The target is cytochrome c4, an electron-carrying heme protein from Gammaproteobacteria.

Target sequence: MKKRPIVQSLLIAGSMVLSGAAFAVTPSATMLGNTCAGCHGTNGSSNGPATPSLAGISTEYFIDAMAEYKEGTRPSTIMTRIAKGYTDEEVKLMASFFAEKKLKSIDQGANAKKARAGKKLHKKYCEKCHEDGGRSSEDDAGILASQMMPYLRATMQDFTSGGREMPKKMKKKVDNLKKSKGNKGMDQLIHYYGSQR

The starting design is a helical minibinder of 80 residues: MLSIKEFDGLSKKEQLDYYFDYIAEGYRREIKNSSKEMAEELLDGFGYLLEKIFRAAKVDDDPDLYEKYDRLKAEYEKLN

Computed backbone of the complex, before any changes:
């Protein structure tokens, strides 16, 4: 049952619903996007500390992430429960809403020396898929630039522990980075992405 | 924010209270930093989220959550 102003007649004329057709209105992409704002920020630009930004992610990445939460194959506290509440049509509208948004970054207090070291690691291990310093959503890559540093850290831990599956090409690069630079290199990389404005 | 293990260890009521408090505080922050028109849209989004996700919980688990939402909305309307 919908309580939209457009469908308010269902509450008053709803006492006659057995004789008439009930109707449901799919919410606008804007309404659906605003259901995310309490955690992910208005227009998907997070104010942190850990909840990720959604602004500018590709439609395909968004749809796939929500499907993975629904399936339980992507770790979360609450996103699995939230994702299960939306239909596939609603998820597609949400995806179209966020794909058009420009990310507004915040100052996360990233360490400048670590960020400079992390830039070299990004270029060597990550840039081929996460282009433009991690700003690009091309080829449905997740956006890394200006993403919440605690989120990036938790996500990398999920990947490296096996709690979340990586694409084979990404796994190879991450394994090589970890072998070469260990946790220190991971930390530097995260400071690079968090430092971007 | 709770780890997955910590969250999964909460009772269903504790999980619902945690969700509401976390989300409500986020909406208060976004509304405070928004125009009046955007704040109204954000409150509508929060209301829809509650209907969408907590509908079964309202019937079965914690009927107070819509009352808490109505109080939050009324507080905002008094300030503006």
């Amino acid at each position: 049952m919908k309580k939209r102003p457009i469908v308010q007649s269902l509450l008053i004329a709803g006492s006659m619903v057995l004789s008439g057709a009930a109707f449901a209105v799919t919410p606008s992409a804007t309404m659906l996007g605003n259901t995310c704002a309490g955690c992910h920020g208005t227009n998907g630009s997070s104010n942190g500390p850990a909840t990720p930004s959604l602004a500018g992610i590709s439609t395909e990445y968004f749809i796939d992430a929500m499907a993975e939460y629904k399936e339980g194959t992507r770790p979360s506290t609450i996103m699995t429960r939230i994702a299960k509440g939306y239909t596939d049509e609603e998820v597609k509208l949400m995806a179209s809403f966020f794909a058009e948004k420009k990310l507004k970054s915040i100052d996360q207090g990233a360490n400048a020396k670590k960020a400079r070291a992390g830039k070299k690691l990004h270029k060597k291990y990550c840039e081929k898929c996460h282009e433009d310093g991690g700003r690009s959503s091309e080829d449905d890559a997740g956006i890394l630039a200006s993403q919440m540093m605690p989120y990036l850290r938790a996500t990398m831990q999920d990947f490296t522990s096996g709690g979340r599956e990586m694409p084979k090409k990404m796994k190879k690069k991450v394994d090589n980075l970890k072998k070469s630079k260990g946790n220190k290199g991971m930390d530097q990389l995260i400071h690079y992405y968090g430092s971007q404005r | 924010m709770l780890s997955i293990k910590e969250f999964d260890g909460l009772s269903k009521k504790e999980q619902l209270d945690y969700y509401f408090d976390y989300i409500a505080e986020g909406y208060r922050r976004e509304i405070k930093n928004s125009s009046k028109e955007m704040a109204e849209e954000l409150l509508d989004g929060f209301g829809y989220l509650l209907e969408k996700i907590f509908r079964a919980a309202k019937v079965d688990d914690d009927p107070d959550l819509y009352e808490k939402y109505d109080r939050l909305k009324a507080e905002y309307e008094k300030l503006n």

The site on the target spans two helical stretches, around M31 to C39 and R81 to E90, and neighbouring loops that include T42, N47, T77 and I78. All structures and changes in binding described here come from computation, not experiment. Each mutant is built on the best design so far, called the reference, and compared with it. Swaps are always in the binder.

Q: Binder I23, in helix 2, grazes target G38 and C39. What does I23A do?

A: Predicted affinity increases, and this mutant becomes the reference. Alanine grazes the same residues, but binder F7 and D8 now engage target R81, and the binder's L2 backbone hydrogen-bonds to target T77. The smaller side chain may let the binder settle differently.

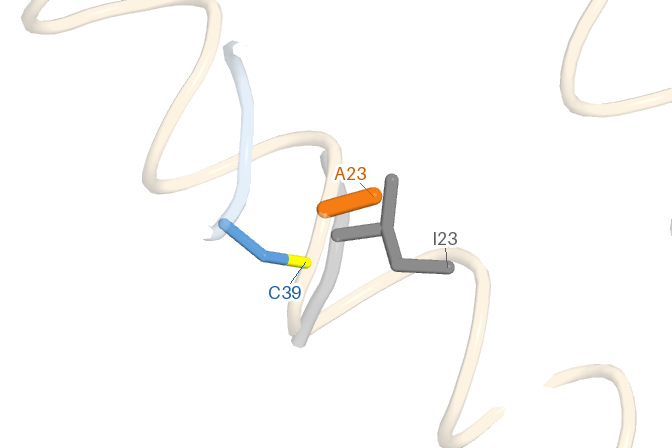
I23A beside target C39, with the old side chain gray, the new one orange and the target blue. These views use one predicted model apiece and draw its polar contacts as dashes; the text follows the consensus of the predictions, so the two can differ.

Q: Binder S3 brushes target T77, D44 rests on target M31, and L49 on target T35. Binder E30 lies against target G41 and hydrogen-bonds to T42 and N47. How do S3L, E30T, D44Y and L49M fare together?

A: The modelled interface deteriorates sharply. The pose shifts, binder T30 keeps a bond to target N47 but misses T42, and binder Y27 loses its bonds to the target backbone. Disruption of this polar network is a plausible cause, though no swap is isolated.

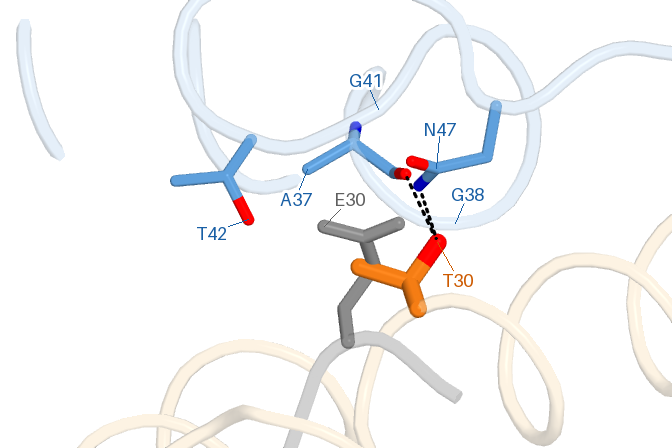
E30T with target A37, G38, G41, T42 and N47.

Q: In helix 4, binder Y66 leans on target R4. What follows from Y66E?

A: Predicted affinity is about level, so the reference stays. Glutamate finds no lasting partner and the binder repositions, suggesting that the tyrosine contact is dispensable.

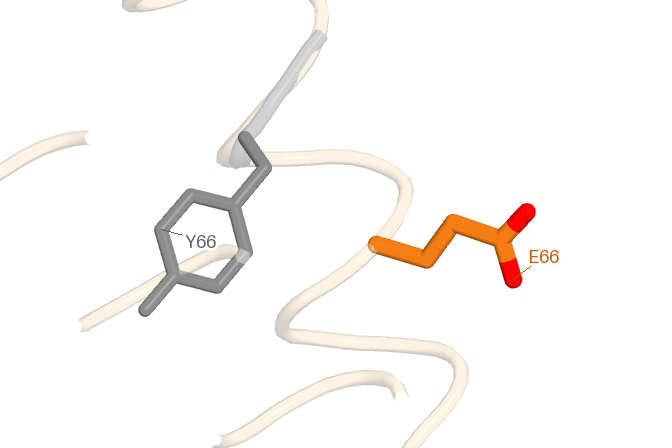
Y66E, with the old binder laid onto the new pose and no target residue near enough to draw.

Q: Binder L42, in helix 3, sits against target N34. How does L42Q compare?

A: It is inferior by the score. Glutamine hydrogen-bonds to target T42 but gives up N34. The new bond probably fails to repay the lost packing and the cost of stripping water from an amide.

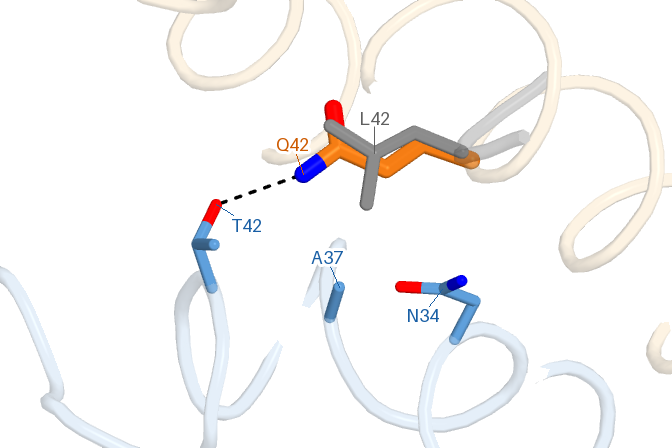
L42Q with target N34, A37 and T42.

Q: Binder Y48, in helix 3, covers target P27, L32 and T35 and hydrogen-bonds to E90. What about Y48W?

A: The modelled interface holds roughly steady, and the swap is not kept. Tryptophan meets target R4, P27 and M31, so its broad ring may offset the missing hydrogen bond.

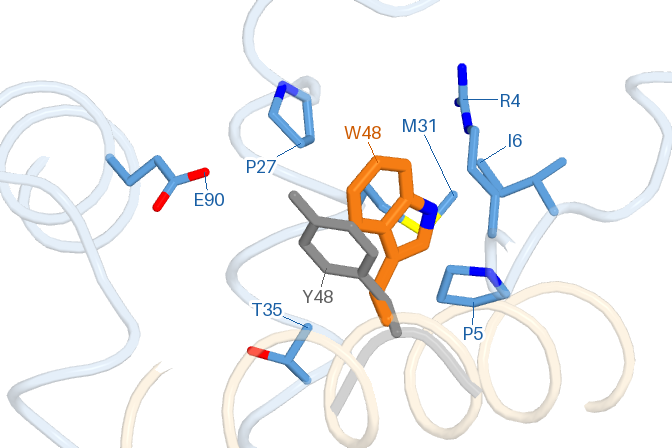
Y48W among target R4, P27, M31, T35 and E90.

Q: Binder D8 forms a salt bridge with target R81, L42 contacts target N34, G45 skims target M31, N34 and T35, and D60 has no stable partner. What comes of D8N, L42I, G45V and D60V?

A: The mutant is far inferior by the score. It cannot be placed reliably on the target, leaving no contacts to interpret. Valine might crowd the close approach that glycine allows, but any of the swaps could contribute.

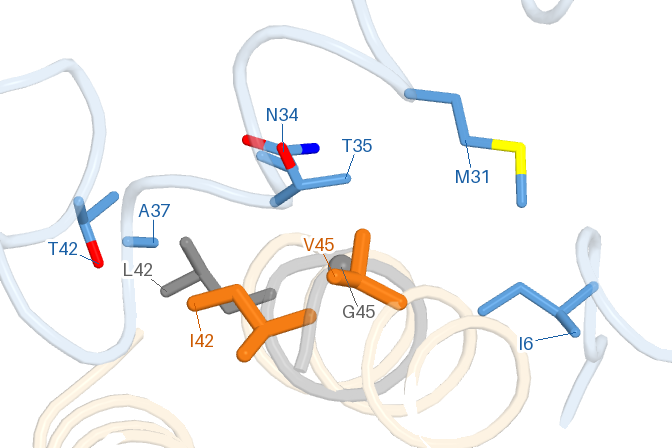
G45V and L42I with target I6, M31, N34, T35, A37 and T42.

Q: Binder F7 touches target T77 and R81, while A23 grazes target G38 and C39. Binder Y27 bonds to the target's N34 and T35 backbone, and binder K52 to target G85 and E90. How does combining F7Y, A23I, Y27W and K52I turn out?

A: Predicted affinity hardly moves, and the reference stands. In a shifted pose, binder W27 and I52 supply packing without the old polar bonds. Binder R55 takes over the bonds to target G85 and E90, which may compensate.

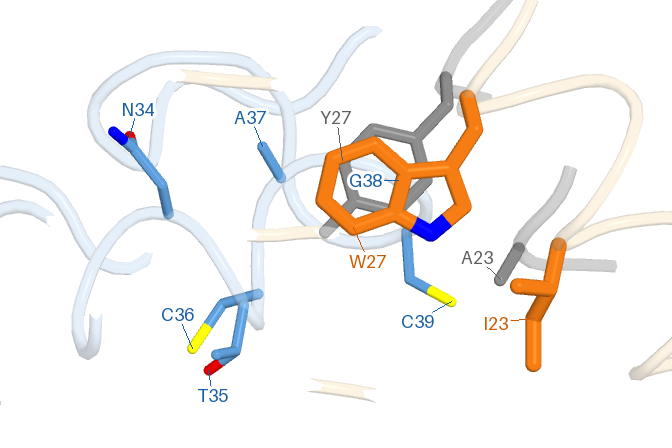
Y27W and A23I along target N34 to C39.

Q: Binder Y18, in helix 2, rests on target I78. What is the effect of Y18F?

A: Predicted affinity decreases. Phenylalanine makes no persistent contact, and binder F7 and D8 let go of target R81. The hydroxyl may help position the ring, although it showed no bond to the target.

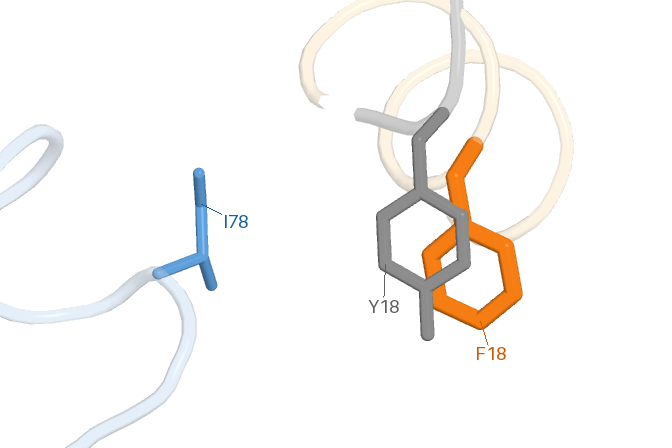
Y18F beside target I78.

Q: In helix 4, binder D70 forms a salt bridge with target R4. How does D70L fare?

A: The modelled interface improves, giving a new reference. Leucine itself stays off the target, while binder M1 gains target A50 and binder Y19 gains target T77. The Y19 contacts also appeared with Y66E and Y18F, so they do not readily explain the gain.

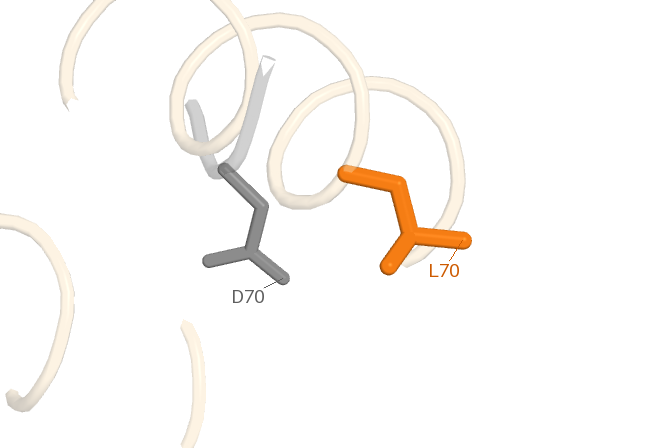
D70L, with the old binder overlaid on the new pose and no target residue within drawing range.

Q: Binder K52, in helix 3, bonds to the target's G85 backbone, lies against Y86 and pairs with E90. What does K52V change?

A: The mutant is comparable by the score and is not carried forward. The pose adjusts, with valine against target G85 and Y86. Nonpolar packing apparently serves about as well as lysine's exposed polar bonds.

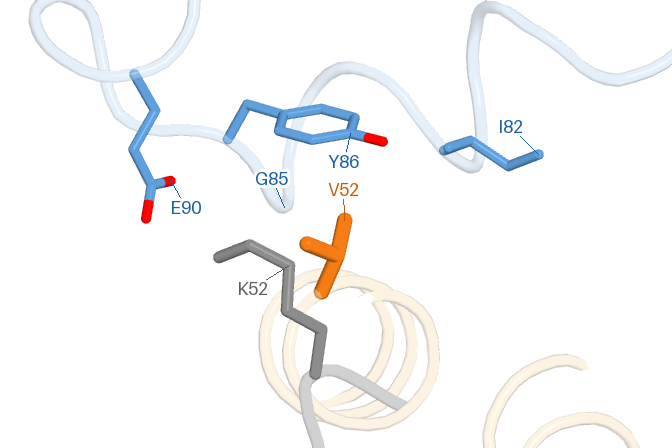
K52V with target I82, G85, Y86 and E90.

Q: Binder Y19, in helix 2, hydrogen-bonds to target T77 and contacts both T77 and I78. What happens with Y19I?

A: The modelled interface deteriorates. Isoleucine retains only target I78, and losing T77 is the likely cost in this setting.

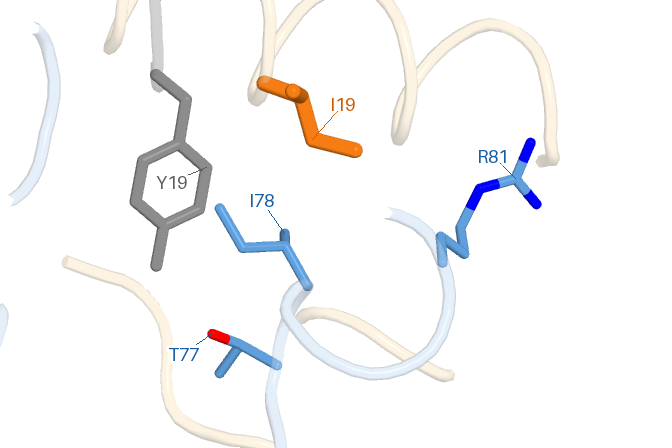
Y19I near target T77, I78 and R81.

Q: Binder Y76, in helix 4, has no regular contact with the target. What does Y76A do?

A: Predicted affinity decreases. Alanine makes no contact either, but binder E41 and L49 lose their hold on target N34 and T35. The tyrosine may support the binder's own fold and so act indirectly.

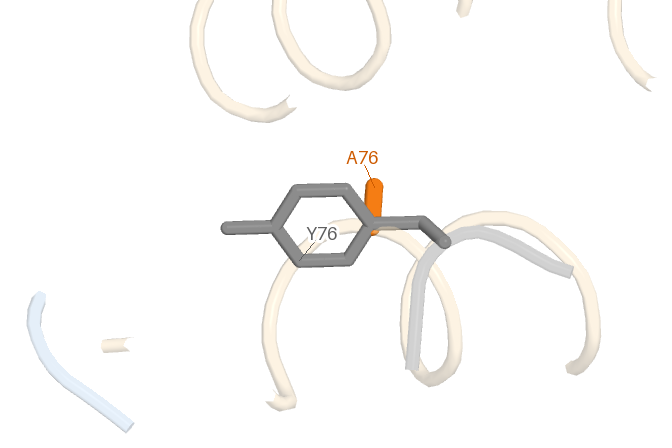
Y76A, with no target residue close enough to show.

Q: Binder Y19 engages target T77 and I78, K52 engages target G85, Y86 and E90, and binder E51 and L70 lack steady partners. What results from Y19I, E51K, K52V and L70D together?

A: This mutant is superior by the score and becomes the reference. Binder I19 now spans target I78 and I82, V52 lies on target G85 and Y86, and the binder's N-terminus settles onto target T77 and I78. Binder K51 and D70 make no lasting contact.

Alone, Y19I was unfavorable and K52V neutral, while L70D undoes an earlier gain. The swaps may cooperate around the hydrophobic patch, but E51K was never tested separately, so the credit belongs to the set.

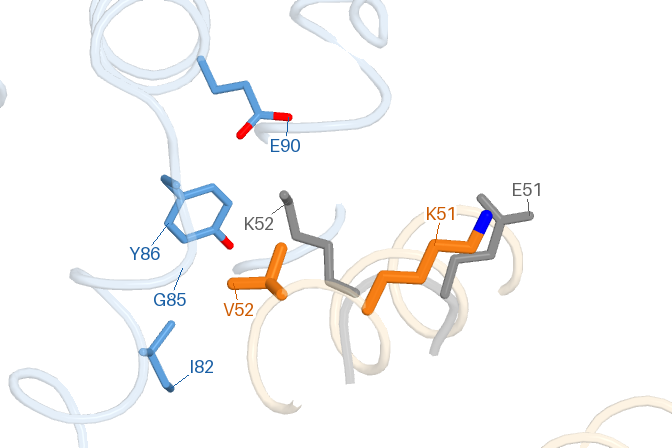
K52V and E51K with target I82, G85, Y86 and E90.

Q: Binder Y48 still covers target P27, L32 and T35 and bonds to E90. How does Y48F compare?

A: Predicted affinity is essentially unchanged, and tyrosine stays. Phenylalanine loses target E90, keeps the other packing and adds M31. As with tryptophan, the ring seems to matter more than the hydroxyl.

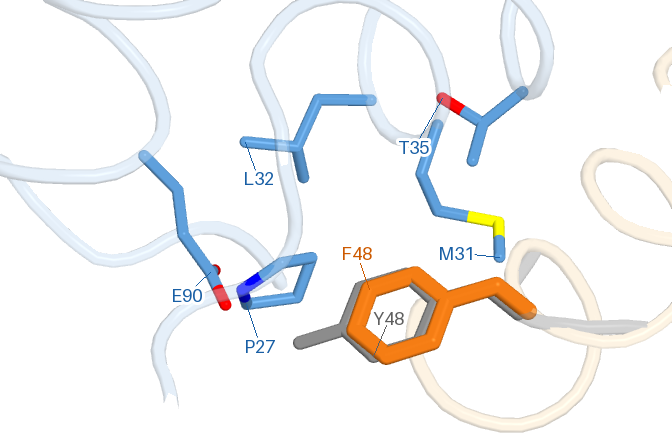
Y48F among target P27, M31, L32, T35 and E90.

Q: Binder Q15 hydrogen-bonds to target R81, G26 brushes target G38, G45 skims target M31, N34 and T35, and Y48 contacts target P27, L32, T35 and E90. What follows from Q15W, G26H, G45L and Y48M?

A: Predicted affinity decreases steeply. Each new side chain finds a partner: W15 on target R81, H26 on target C39, L45 on target N34, and M48 on target M31 and T35. Yet binder Y27 loses its bond to target N34, and binder Y18 leaves target I78. Bulk replacing the glycines may disturb the fit, though the lost ring and R81 bond could also matter.

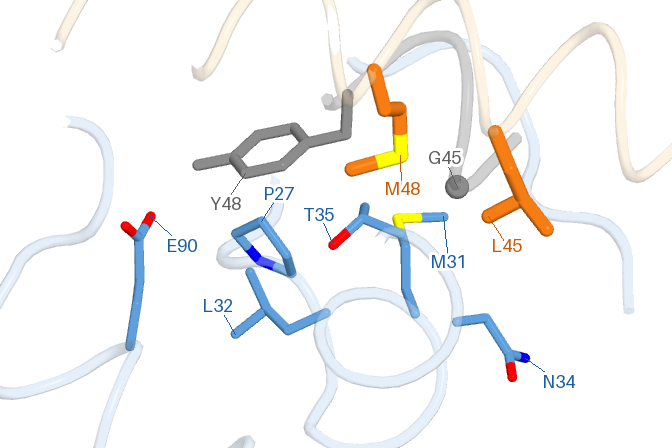
Y48M and G45L with target P27, M31, L32, N34, T35 and E90.

Q: Binder D8 pairs with target R81, and Y22 touches target C39 and I78 while bonding to T51. Binder E41 lightly meets target T30 and N34, as L49 does target T35, I82 and Y86. How do D8E, Y22F, E41K and L49M fare?

A: The mutant is on a par by the score, and the reference is retained. Binder E8 loses the salt bridge, F22 keeps only target C39, K41 grazes target N34, and M49 rests on target T35. The lost bonds are either minor or offset within the set.

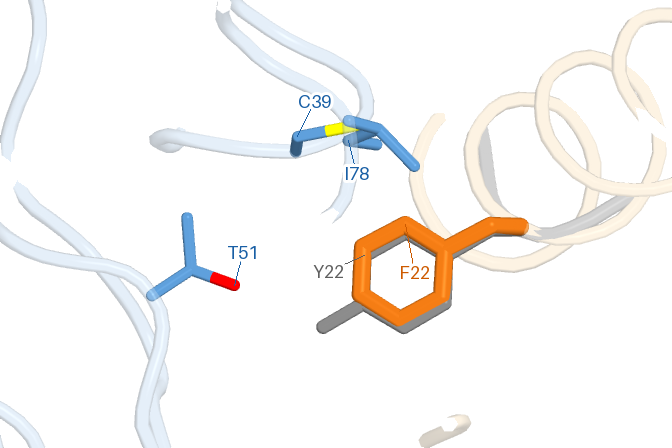
Y22F with target C39, T51 and I78.

The best design overall carries Y19I, I23A, E51K and K52V, with position 70 back at aspartate. It is far superior to the start by the score, and its interface is predicted with confidence.

Final sequence: MLSIKEFDGLSKKEQLDYIFDYAAEGYRREIKNSSKEMAEELLDGFGYLLKVIFRAAKVDDDPDLYEKYDRLKAEYEKLN

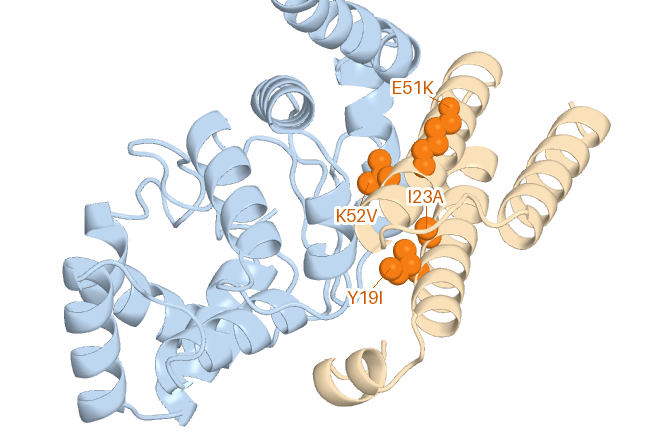
The final complex, with the target pale blue, the binder pale orange and side chains that differ from the start as orange spheres.

The predictions favor a binder that covers target T77, I78 and I82 with nonpolar and aromatic side chains, here I4, F7, Y18, I19 and Y22. Tyrosine is preferred to phenylalanine at binder position 18, while isoleucine at 19 is favored only alongside its companion swaps. Binder Y27 and E30 supply hydrogen bonds to target N34, T35, T42 and N47, although tryptophan at 27 is tolerated in one combination. Alanine suits binder position 23.

Along binder helix 3, the predictions favor leucine at 42 and an aromatic ring at 48. Position 52 accepts lysine or a branched nonpolar residue, and binder R55 can supply the salt bridge to target E90. They argue against glutamine at 42 and against trimming binder Y76 to alanine. Less certainly, because these swaps came in groups, they also discourage shortening binder E30 or adding bulk at G26 and G45.